# Binding a charged helical surface on an A/B barrel protein

A surface that mixes charged side chains with small nonpolar ones poses a double problem. A binder must cover the nonpolar patches closely while leaving each nearby charge either a partner or access to water. Here the surface belongs to a stress-response A/B barrel domain-containing protein from Bdelloidea, and the binder is a nanobody. All structures and changes in binding described here are computed, not measured.

Target sequence: MLRRAVNGAQSLRHVVLFKFKDTASPADVAKIEREFRALATVKVPQVRQFESGAHVGKENLNQGFTHAFLLTFDNEQDRDTYMAHDDHKAFVKLQQGIVDNKIVLAFWSK

Starting nanobody: QVQLQESGGGLVQPGGSLRLSCAASGFTSSNAIMSWVRQAPGEGREWVSDIAVRNGQKFYADSVKGRFTIARDNVKNTLYLLMDSLKSDDTAVYYCARFDVSPGELNSDFDHWGQGTQVTVSS

In silico complex, binder last:
Amino acid sequence: MLRRAVNGAQSLRHVVLFKFKDTASPADVAKIEREFRALATVKVPQVRQFESGAHVGKENLNQGFTHAFLLTFDNEQDRDTYMAHDDHKAFVKLQQGIVDNKIVLAFWSK
Amino acid sequence: QVQLQESGGGLVQPGGSLRLSCAASGFTSSNAIMSWVRQAPGEGREWVSDIAVRNGQKFYADSVKGRFTIARDNVKNTLYLLMDSLKSDDTAVYYCARFDVSPGELNSDFDHWGQGTQVTVSS
């Protein structure tokens, strides 16, 4: 890979935004946060870094999405390993009763 | 056998500071999350902070972010919670907890708990 080898600064970023079901309790939301954290920091070592937070913006532009999660990968293969991982699949199944909608955006950092 | 033992609790005035310690013994794996969890009188348990043992990443509940700091001393096998700018809402029993991660395990509930240490913030 020409460009990635040159500077080493680029990372593959994977942004996930969650909008929770109106029926989701605070405990349901906390469970999603905890399980995502465990998945990203312990279960799948190919995830280099994980950050998360609840929406704190003062503008009303979040369209009901209240939580953001940012995963960092060194390369596409590590991201693909994460996506195919059995624990990731189990986490996706957990979301079905709690998460109403999600947005996923992946990009190379500049 | 694994054991977790908390210390450092006490009575403190609003705005004060405390450092909680959790001595950990008997653990052989770095594939784990260590946590502080608190329980106020008449309430359920509230997660406070995590640290991933393998890579040292730290996470905080919104209610304590910016005021509390989690740290771990690998040599002493001790988990710390440095608590600054304490408020009456921080009054609770604080538990040290550990989750050892196994492949395919969903519901990462904590496997090991300490006995708790009381923190009381009152004027």
């Amino acid at each position: 890979m020409l460009r990635r080898a040159v500077n080493g600064a680029q990372s593959l970023r994977h942004v996930v935004l969650f909008k929770f079901k109106d029926t989701a309790s605070p405990a349901d939301v906390a469970k999603i946060e905890r399980e995502f954290r465990a998945l990203a920091t312990v279960k799948v070592p190919q995830v280099r870094q994980f950050e998360s937070g609840a929406h704190v913006g003062k503008e009303n532009l979040n369209q009901g999405f209240t939580h953001a999660f940012l995963l960092t990968f060194d390369n596409e293969q590590d991201r693909d390993t994460y996506m195919a991982h059995d624990d990731h699949k189990a986490f996706v199944k957990l979301q079905q009763g709690i998460v109403d909608n999600k947005i996923v955006l992946a990009f190379w950092s500049k | 056998q694994v054991q977790l033992q908390e210390s450092g609790g006490g009575l403190v005035q609003p705005g004060g500071s405390l450092r909680l310690s959790c001595a950990a013994s008997g653990f052989t794996s770095s594939n784990a999350i260590m946590s502080w969890v608190r329980q106020a009188p008449g309430e359920g348990r509230e997660w406070v902070s995590d640290i991933a043992v393998r890579n040292g990443q730290k996470f905080y509940a919104d209610s304590v972010k910016g005021r509390f700091t989690i740290a771990r001393d690998n040599v002493k096998n001790t988990l710390y919670l440095l608590m600054d700018s304490l408020k009456s809402d921080d009054t609770a029993v604080y538990y040290c907890a550990r989750f050892d991660v196994s492949p395919g395990e969903l519901n990462s509930d904590f496997d090991h708990w300490g006995q708790g240490t009381q923190v009381t913030v009152s004027s």

Numbering runs sequentially along each chain and follows no antibody scheme. Each step makes replacements in the running best, initially the starting nanobody, and is judged against it.

## CDR1, CDR2 and their neighbours along the helix

Step 1 is D50S/S108N. The binder's D50, in CDR2, forms a salt bridge with target R37, while S108, in CDR3, hydrogen-bonds to target R34 and E35. Applied to this binder, the pair is predicted to be detrimental to binding. No reliable pose emerges, though losing the charge opposite target R37 is a plausible cost.

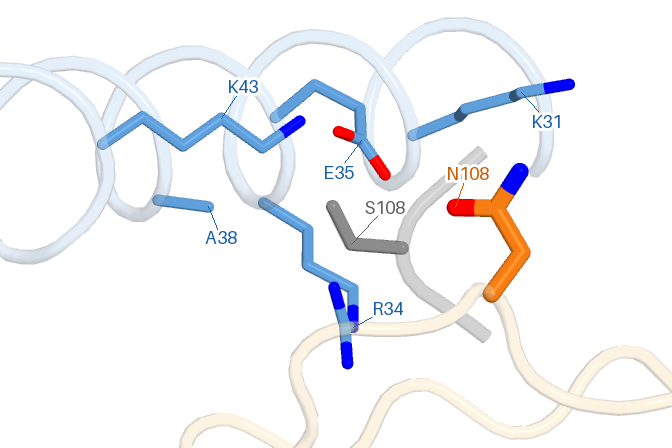
S108N beside target R34, E35 and A38, with the old side chain gray, the new one orange and target residues blue. Only one of the repeated predictions is pictured each time, with dashes for its possible hydrogen bonds; some don't hold up in repeat predictions, and the text doesn't count them.

Step 2, A32R/D50T, changes a CDR1 alanine that grazes target V42, along with the same bridging aspartate. The computed verdict is worsened binding, and the nanobody's placement is uncertain. Threonine, like serine, cannot offer arginine a negative charge, although the added binder arginine may also interfere.

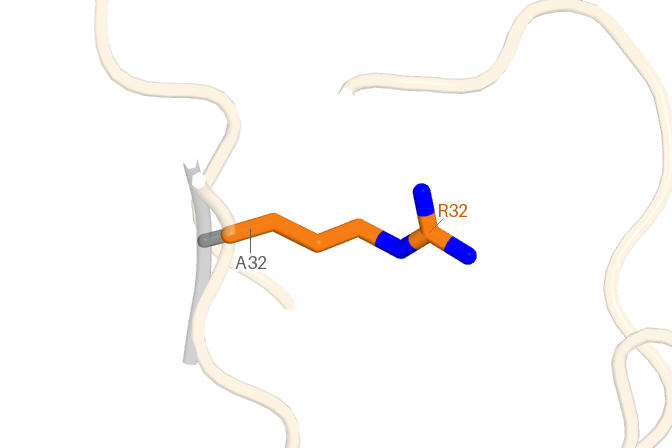
A32R laid onto the earlier design's pose, with no target residue close enough to be drawn.

Step 3, A32V/F59L, pairs that alanine with CDR2's F59, which lies against target R37, T41 and F50. The replacements are expected to make the nanobody bind worse. The new contacts cannot be trusted, but leucine may cover this patch less well than a broad, flat ring.

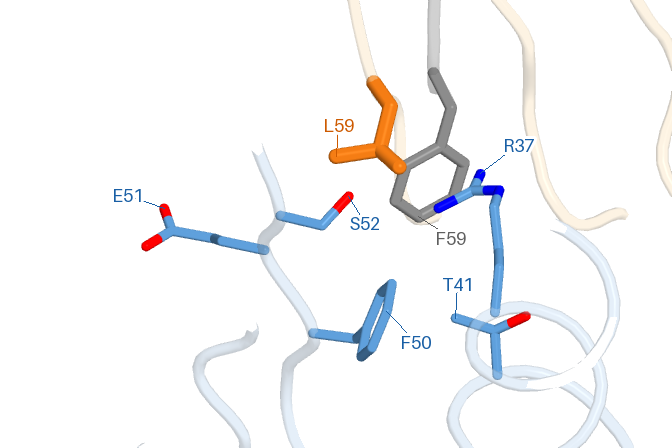
F59L with target R37, T41 and F50.

Step 4 is N31I/I33Y, both in CDR1. The binder's N31 just reaches target V42, and its I33 rests on target A38 and V42. The change is predicted to harm binding and leaves no dependable pose. Tyrosine may be too bulky for the space over these small side chains.

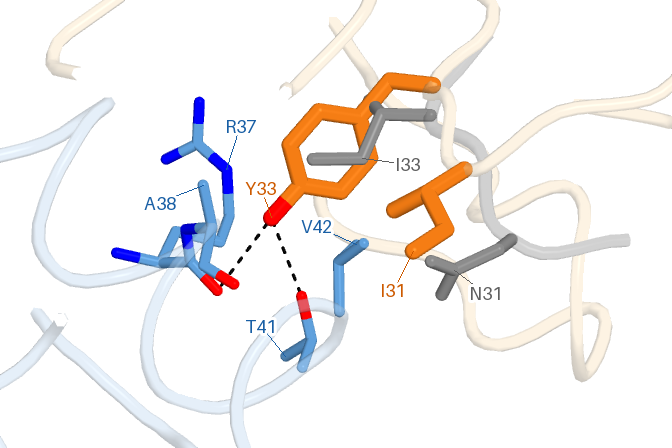
N31I/I33Y near target R37, A38, T41 and V42.

Step 5, V101Q/E105H, is in CDR3, where V101 sits against target V42 and K43 and the backbone of E105 hydrogen-bonds to that lysine. Modelled binding worsens, with the bound arrangement unresolved. One possible cause is that glutamine puts a polar amide where valine supplies nonpolar contact.

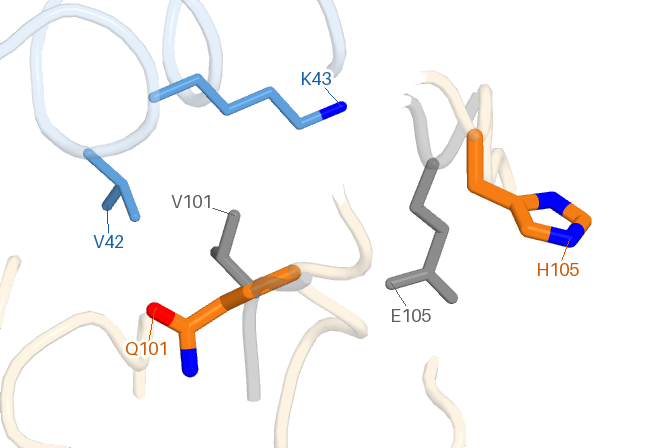
V101Q/E105H beside target V42 and K43.

Step 6 is Q57Y/F59H. In CDR2, Q57 touches target Q49 and hydrogen-bonds to the backbone of target F50, a residue also met by the binder's F59. Together the replacements are predicted to weaken binding. Without a credible pose, the cause could be the lost glutamine, the more polar ring of histidine, or both.

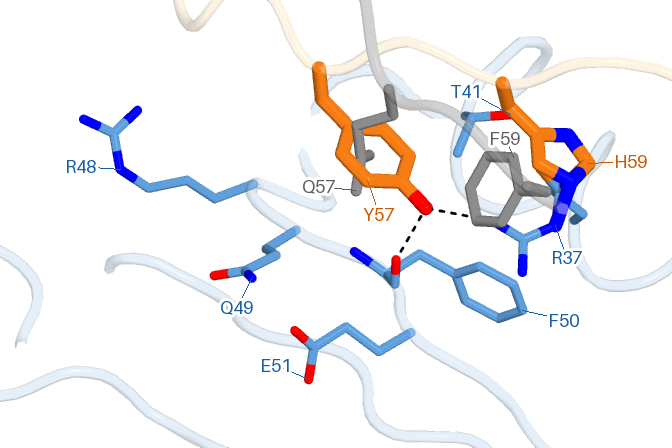
Q57Y/F59H with target R37, T41, Q49 and F50.

## Around target T41 and R34

Step 7 is A52V/F110Y. CDR2's A52 only brushes target T41, and CDR3's F110 has no consistent partner on the target. The pair is predicted to benefit binding and becomes the running best.

The binder's V52 now rests on target T41, and its Y110 on target R34. Binder V101 also gains contact with target A38, and binder L106 with target E35, while the backbone of binder S108 loses its hydrogen bond to that glutamate. Valine may fill a small gap, and tyrosine may suit the polar surroundings of an arginine, but their contributions cannot be separated.

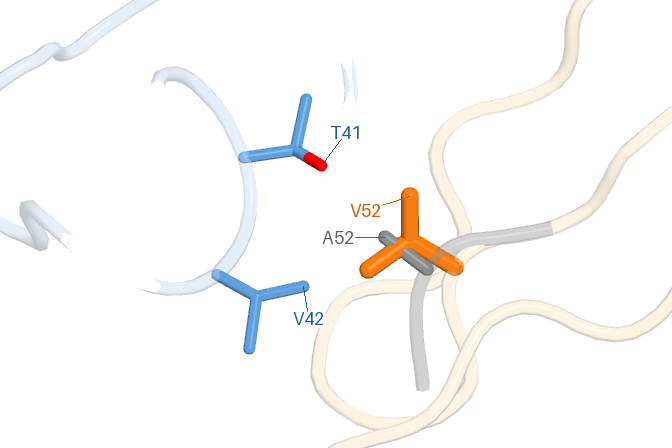
A52V beside target T41 and V42.

Step 8, F59L/V101L, alters the ring over target R37, T41 and F50 and the valine now touching target A38, V42 and K43. The computed verdict is much worse binding, with no settled pose. Both replacements remain hydrophobic, which suggests that shape matters as well as nonpolar character.

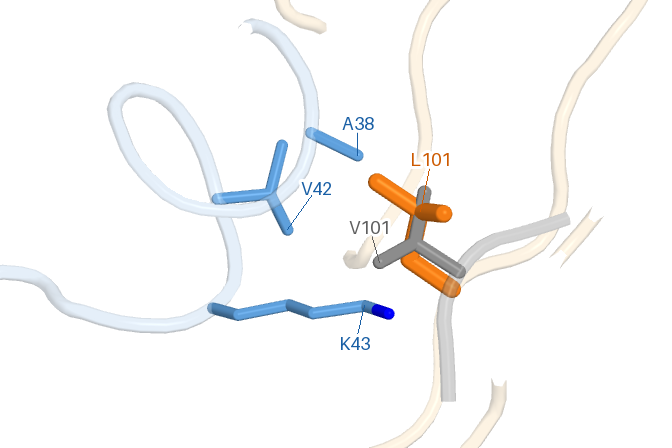
V101L with target A38, V42 and K43.

Step 9 is Q57M/S102R. In the running best, Q57 only skims target T41, Q49 and F50, and CDR3's S102 skims target K43. The replacements are expected to make the nanobody bind better, and both are carried forward. Binder M57 settles against target T41, while binder R102 remains at the fringe of target K43. A flexible, nonpolar methionine may fit the threonine's methyl group well, though its effect is not isolated.

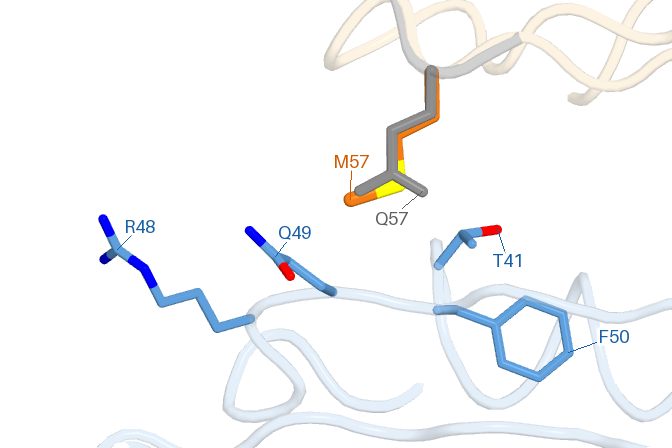
Q57M near target T41, Q49 and F50.

Step 10, F59D/S108Y, replaces the ring over target R37, T41 and F50 and a serine now in faint contact with target R34. The pair is predicted to be highly detrimental, and no trustworthy complex results. Aspartate might seem a natural partner for the nearby arginine, but it removes nonpolar surface and is costly to shield from water.

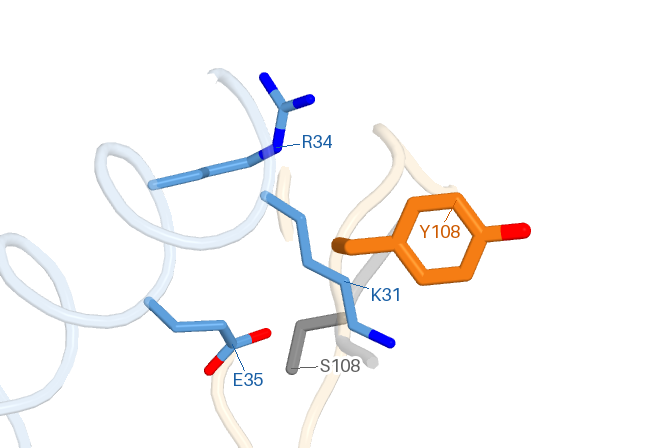
S108Y beside target K31, R34 and E35.

Step 11, F59H/V101L, revisits that ring and the valine against target A38, V42 and K43. Modelled binding worsens greatly, and the pose is again unclear. Histidine's aromatic character does not rescue the combination with V101L, which may carry a penalty of its own.

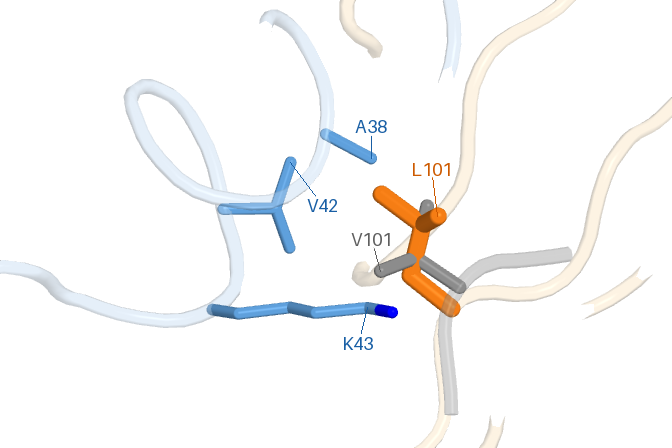
V101L near target A38, V42 and K43.

## CDR3 and the charges at target E35 and K43

Step 12 is P103Y/S108Y, at CDR3 positions that lightly touch target D87 and R34, respectively. The replacements are predicted to make the nanobody bind worse.

Binder Y103 lies against target K43. Binder Y108 meets target K31, and its backbone hydrogen-bonds to target R34 and E35. However, the binder's I33, V101 and Y110 lose contact with target R37, A38 and R34, respectively. Adding large rings and removing a proline may reshape the loop at the expense of existing packing.

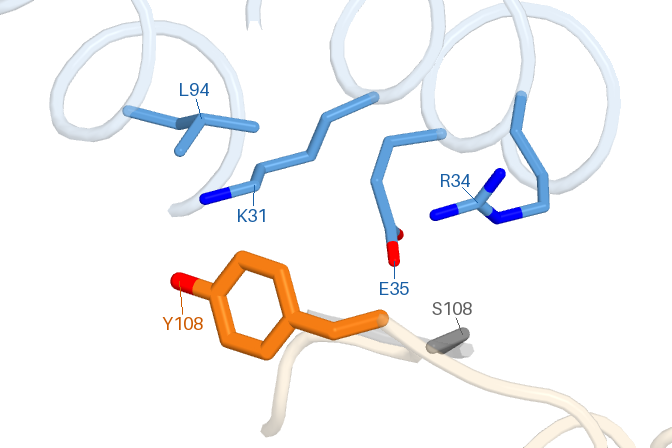
S108Y with target K31, R34, E35 and L94.

Step 13 is F99R/D109E, also in CDR3. The phenylalanine rests on target A38, and the aspartate grazes target R34. Applied to this binder, the pair is predicted to be beneficial, giving a new running best.

Binder R99 forms a salt bridge with target E35, despite lying near the positive target K43, while binder E109 has no lasting contact. In CDR2, N55 gains a hydrogen bond to the backbone of target T41, and M57 reaches target Q49. Binder I33 and Y110 lose their respective contacts with target R37 and R34. The new charge pair plausibly outweighs these losses and the repulsion.

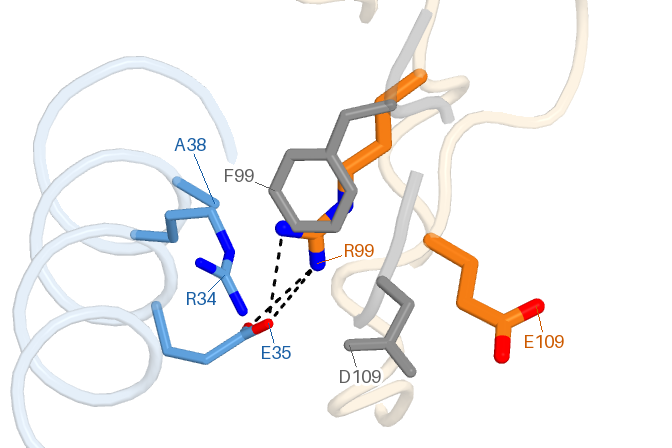
F99R/D109E near target R34, E35 and A38.

## The strand edge and the adjoining helix

Step 14 is M57Y/E105Y. The methionine touches target T41 and Q49, and the glutamate's backbone bonds to target K43. The computed verdict is worsened binding.

Binder Y57 keeps contact with target T41 and hydrogen-bonds to the backbone of target R48, and binder Y105 retains the backbone bond. Binder R99 shifts away from target E35 and K43 toward target R34, which also gains a salt bridge with binder E109. These gains may not repay the broken bridge to target E35.

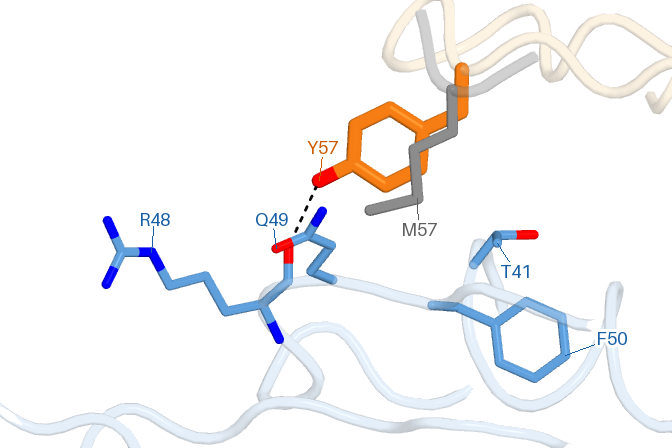
M57Y beside target T41, R48, Q49 and F50.

Step 15 is R54F/F59L. CDR2's R54 hydrogen-bonds to the backbone of target V42, and its F59 covers target R37, T41 and F50. The nanobody is expected to bind far worse, and it cannot be placed reliably. A phenylalanine side chain cannot donate a hydrogen bond, which may compound the loss of the ring at binder position 59.

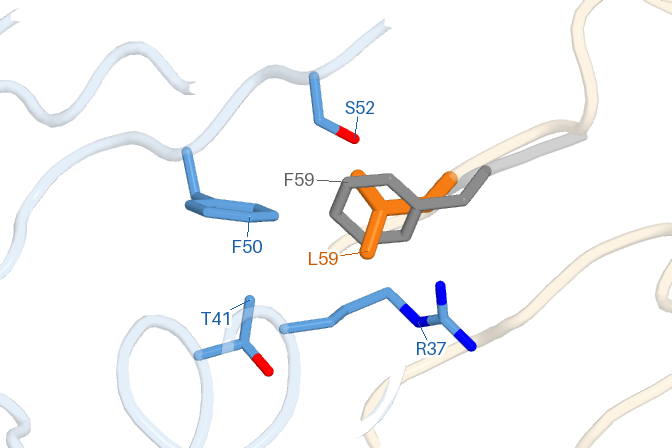
F59L near target R37, T41 and F50.

Step 16, M57Y/E105N, again changes the methionine on target T41 and Q49 and the residue whose backbone bonds to target K43. The pair is predicted to be strongly detrimental.

The new residues make the same contacts as their counterparts in step 14, and binder R99 again loses target E35. This time it approaches the like charge of target R37, while binder V52 and N55 let go of target T41. Since the two variants differ only at binder position 105, asparagine appears less suitable than tyrosine there, perhaps through an effect on loop shape.

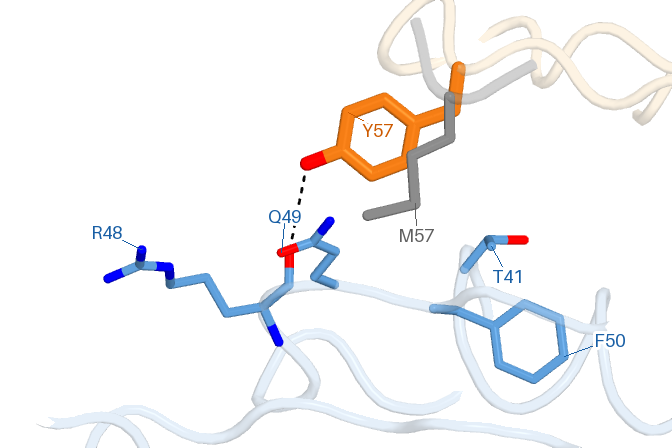
M57Y with target T41, R48, Q49 and F50.

Step 17, F59M/G104N, changes the ring on target R37, T41 and F50 and a CDR3 glycine whose backbone bonds to target D87. Modelled binding worsens sharply. Binder N104 keeps that bond, but binder M59 reaches only target R37 and F50, and framework W47 loses its contact with that arginine. Poorer packing is a likely contributor, as is the loss of glycine's backbone freedom.

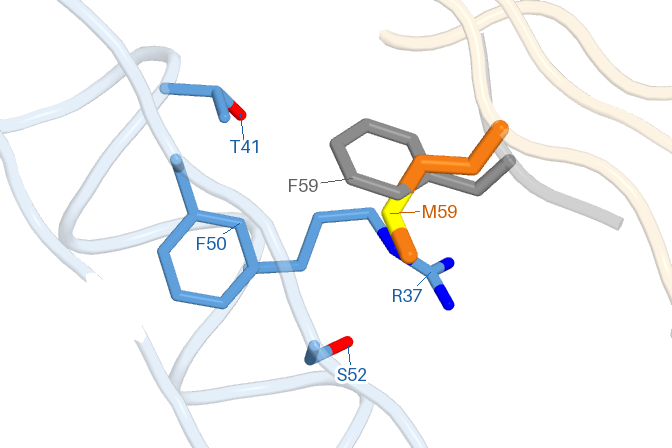
F59M beside target R37, T41 and F50.

## The helix centre and the binder's rim

Step 18 is I33F/R99W. The isoleucine sits on target A38 and V42, and the arginine pairs with target E35. The replacements are predicted to make the nanobody bind worse.

Binder F33 adds contact with target R37, binder W99 spreads over target R34, E35 and A38, and binder Y110 regains target R34. Meanwhile, binder V52 loses target T41, and binder M57 loses target Q49. Extra aromatic surface seems a poor exchange for the salt bridge and CDR2 packing.

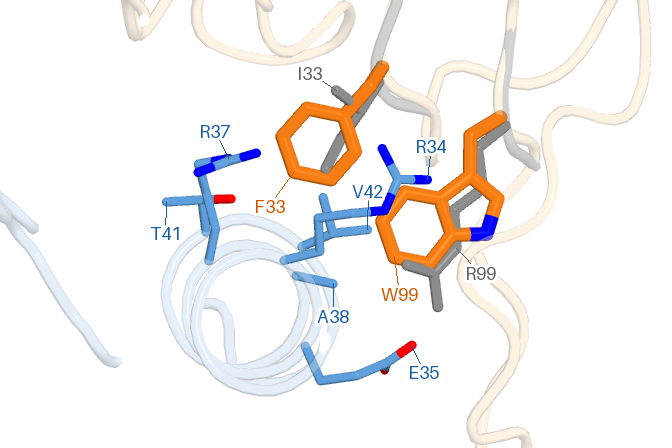
I33F/R99W with target R34, E35, R37, A38 and V42.

Step 19, K58T/E109D, changes a CDR2 residue and a CDR3 residue, neither in steady contact with the target. The pair is predicted to be roughly neutral, and the running best stays. Neither new residue engages the target. Restoring the aspartate at little apparent cost hints that F99R matters more in step 13, although K58T clouds the comparison.

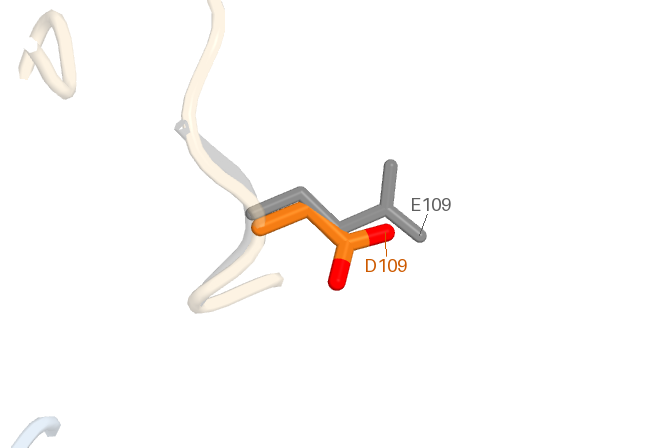
E109D, with no target residue near enough to be drawn.

## The whole interface

The best design overall comes from step 13. It carries A52V/Q57M/F99R/S102R/D109E/F110Y, has a confidently modelled interface, and is predicted to bind far better than the start.

Final nanobody: QVQLQESGGGLVQPGGSLRLSCAASGFTSSNAIMSWVRQAPGEGREWVSDIVVRNGMKFYADSVKGRFTIARDNVKNTLYLLMDSLKSDDTAVYYCARRDVRPGELNSEYDHWGQGTQVTVSS

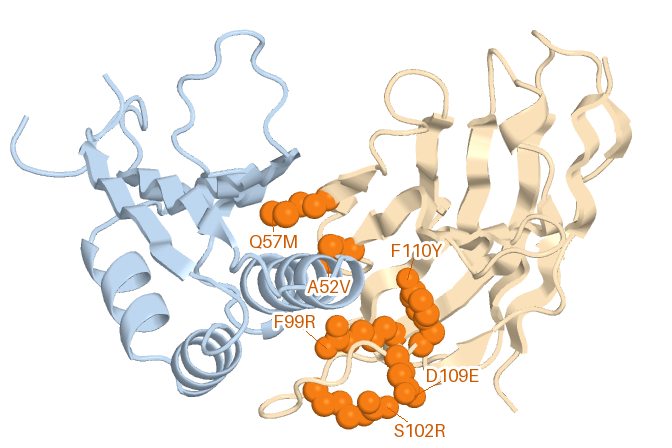
The final complex, with the target pale blue, the binder pale orange and side chains that differ from the start as orange spheres.

Because the replacements come in pairs, preferences at single positions are inferences. The predictions favor a closely fitted nonpolar centre: binder I33 and V101 over target A38 and V42, binder V52 and M57 on target T41, and binder F59 across target R37, T41 and F50. Every variant lacking that phenylalanine fares worse.

Around this centre, they favor complementary charges, with an acid at binder position 50 for target R37 and an arginine at binder position 99 for target E35. The favored design also keeps hydrogen bonds from binder R54 and N55 to the target backbone, and from the CDR3 backbone to target E35, K43 and D87.

The predictions argue against removing those charge partners, replacing binder V101 with leucine or glutamine, or placing bulky rings at binder positions 33, 57 and 108, where new contacts can come at the expense of the existing fit.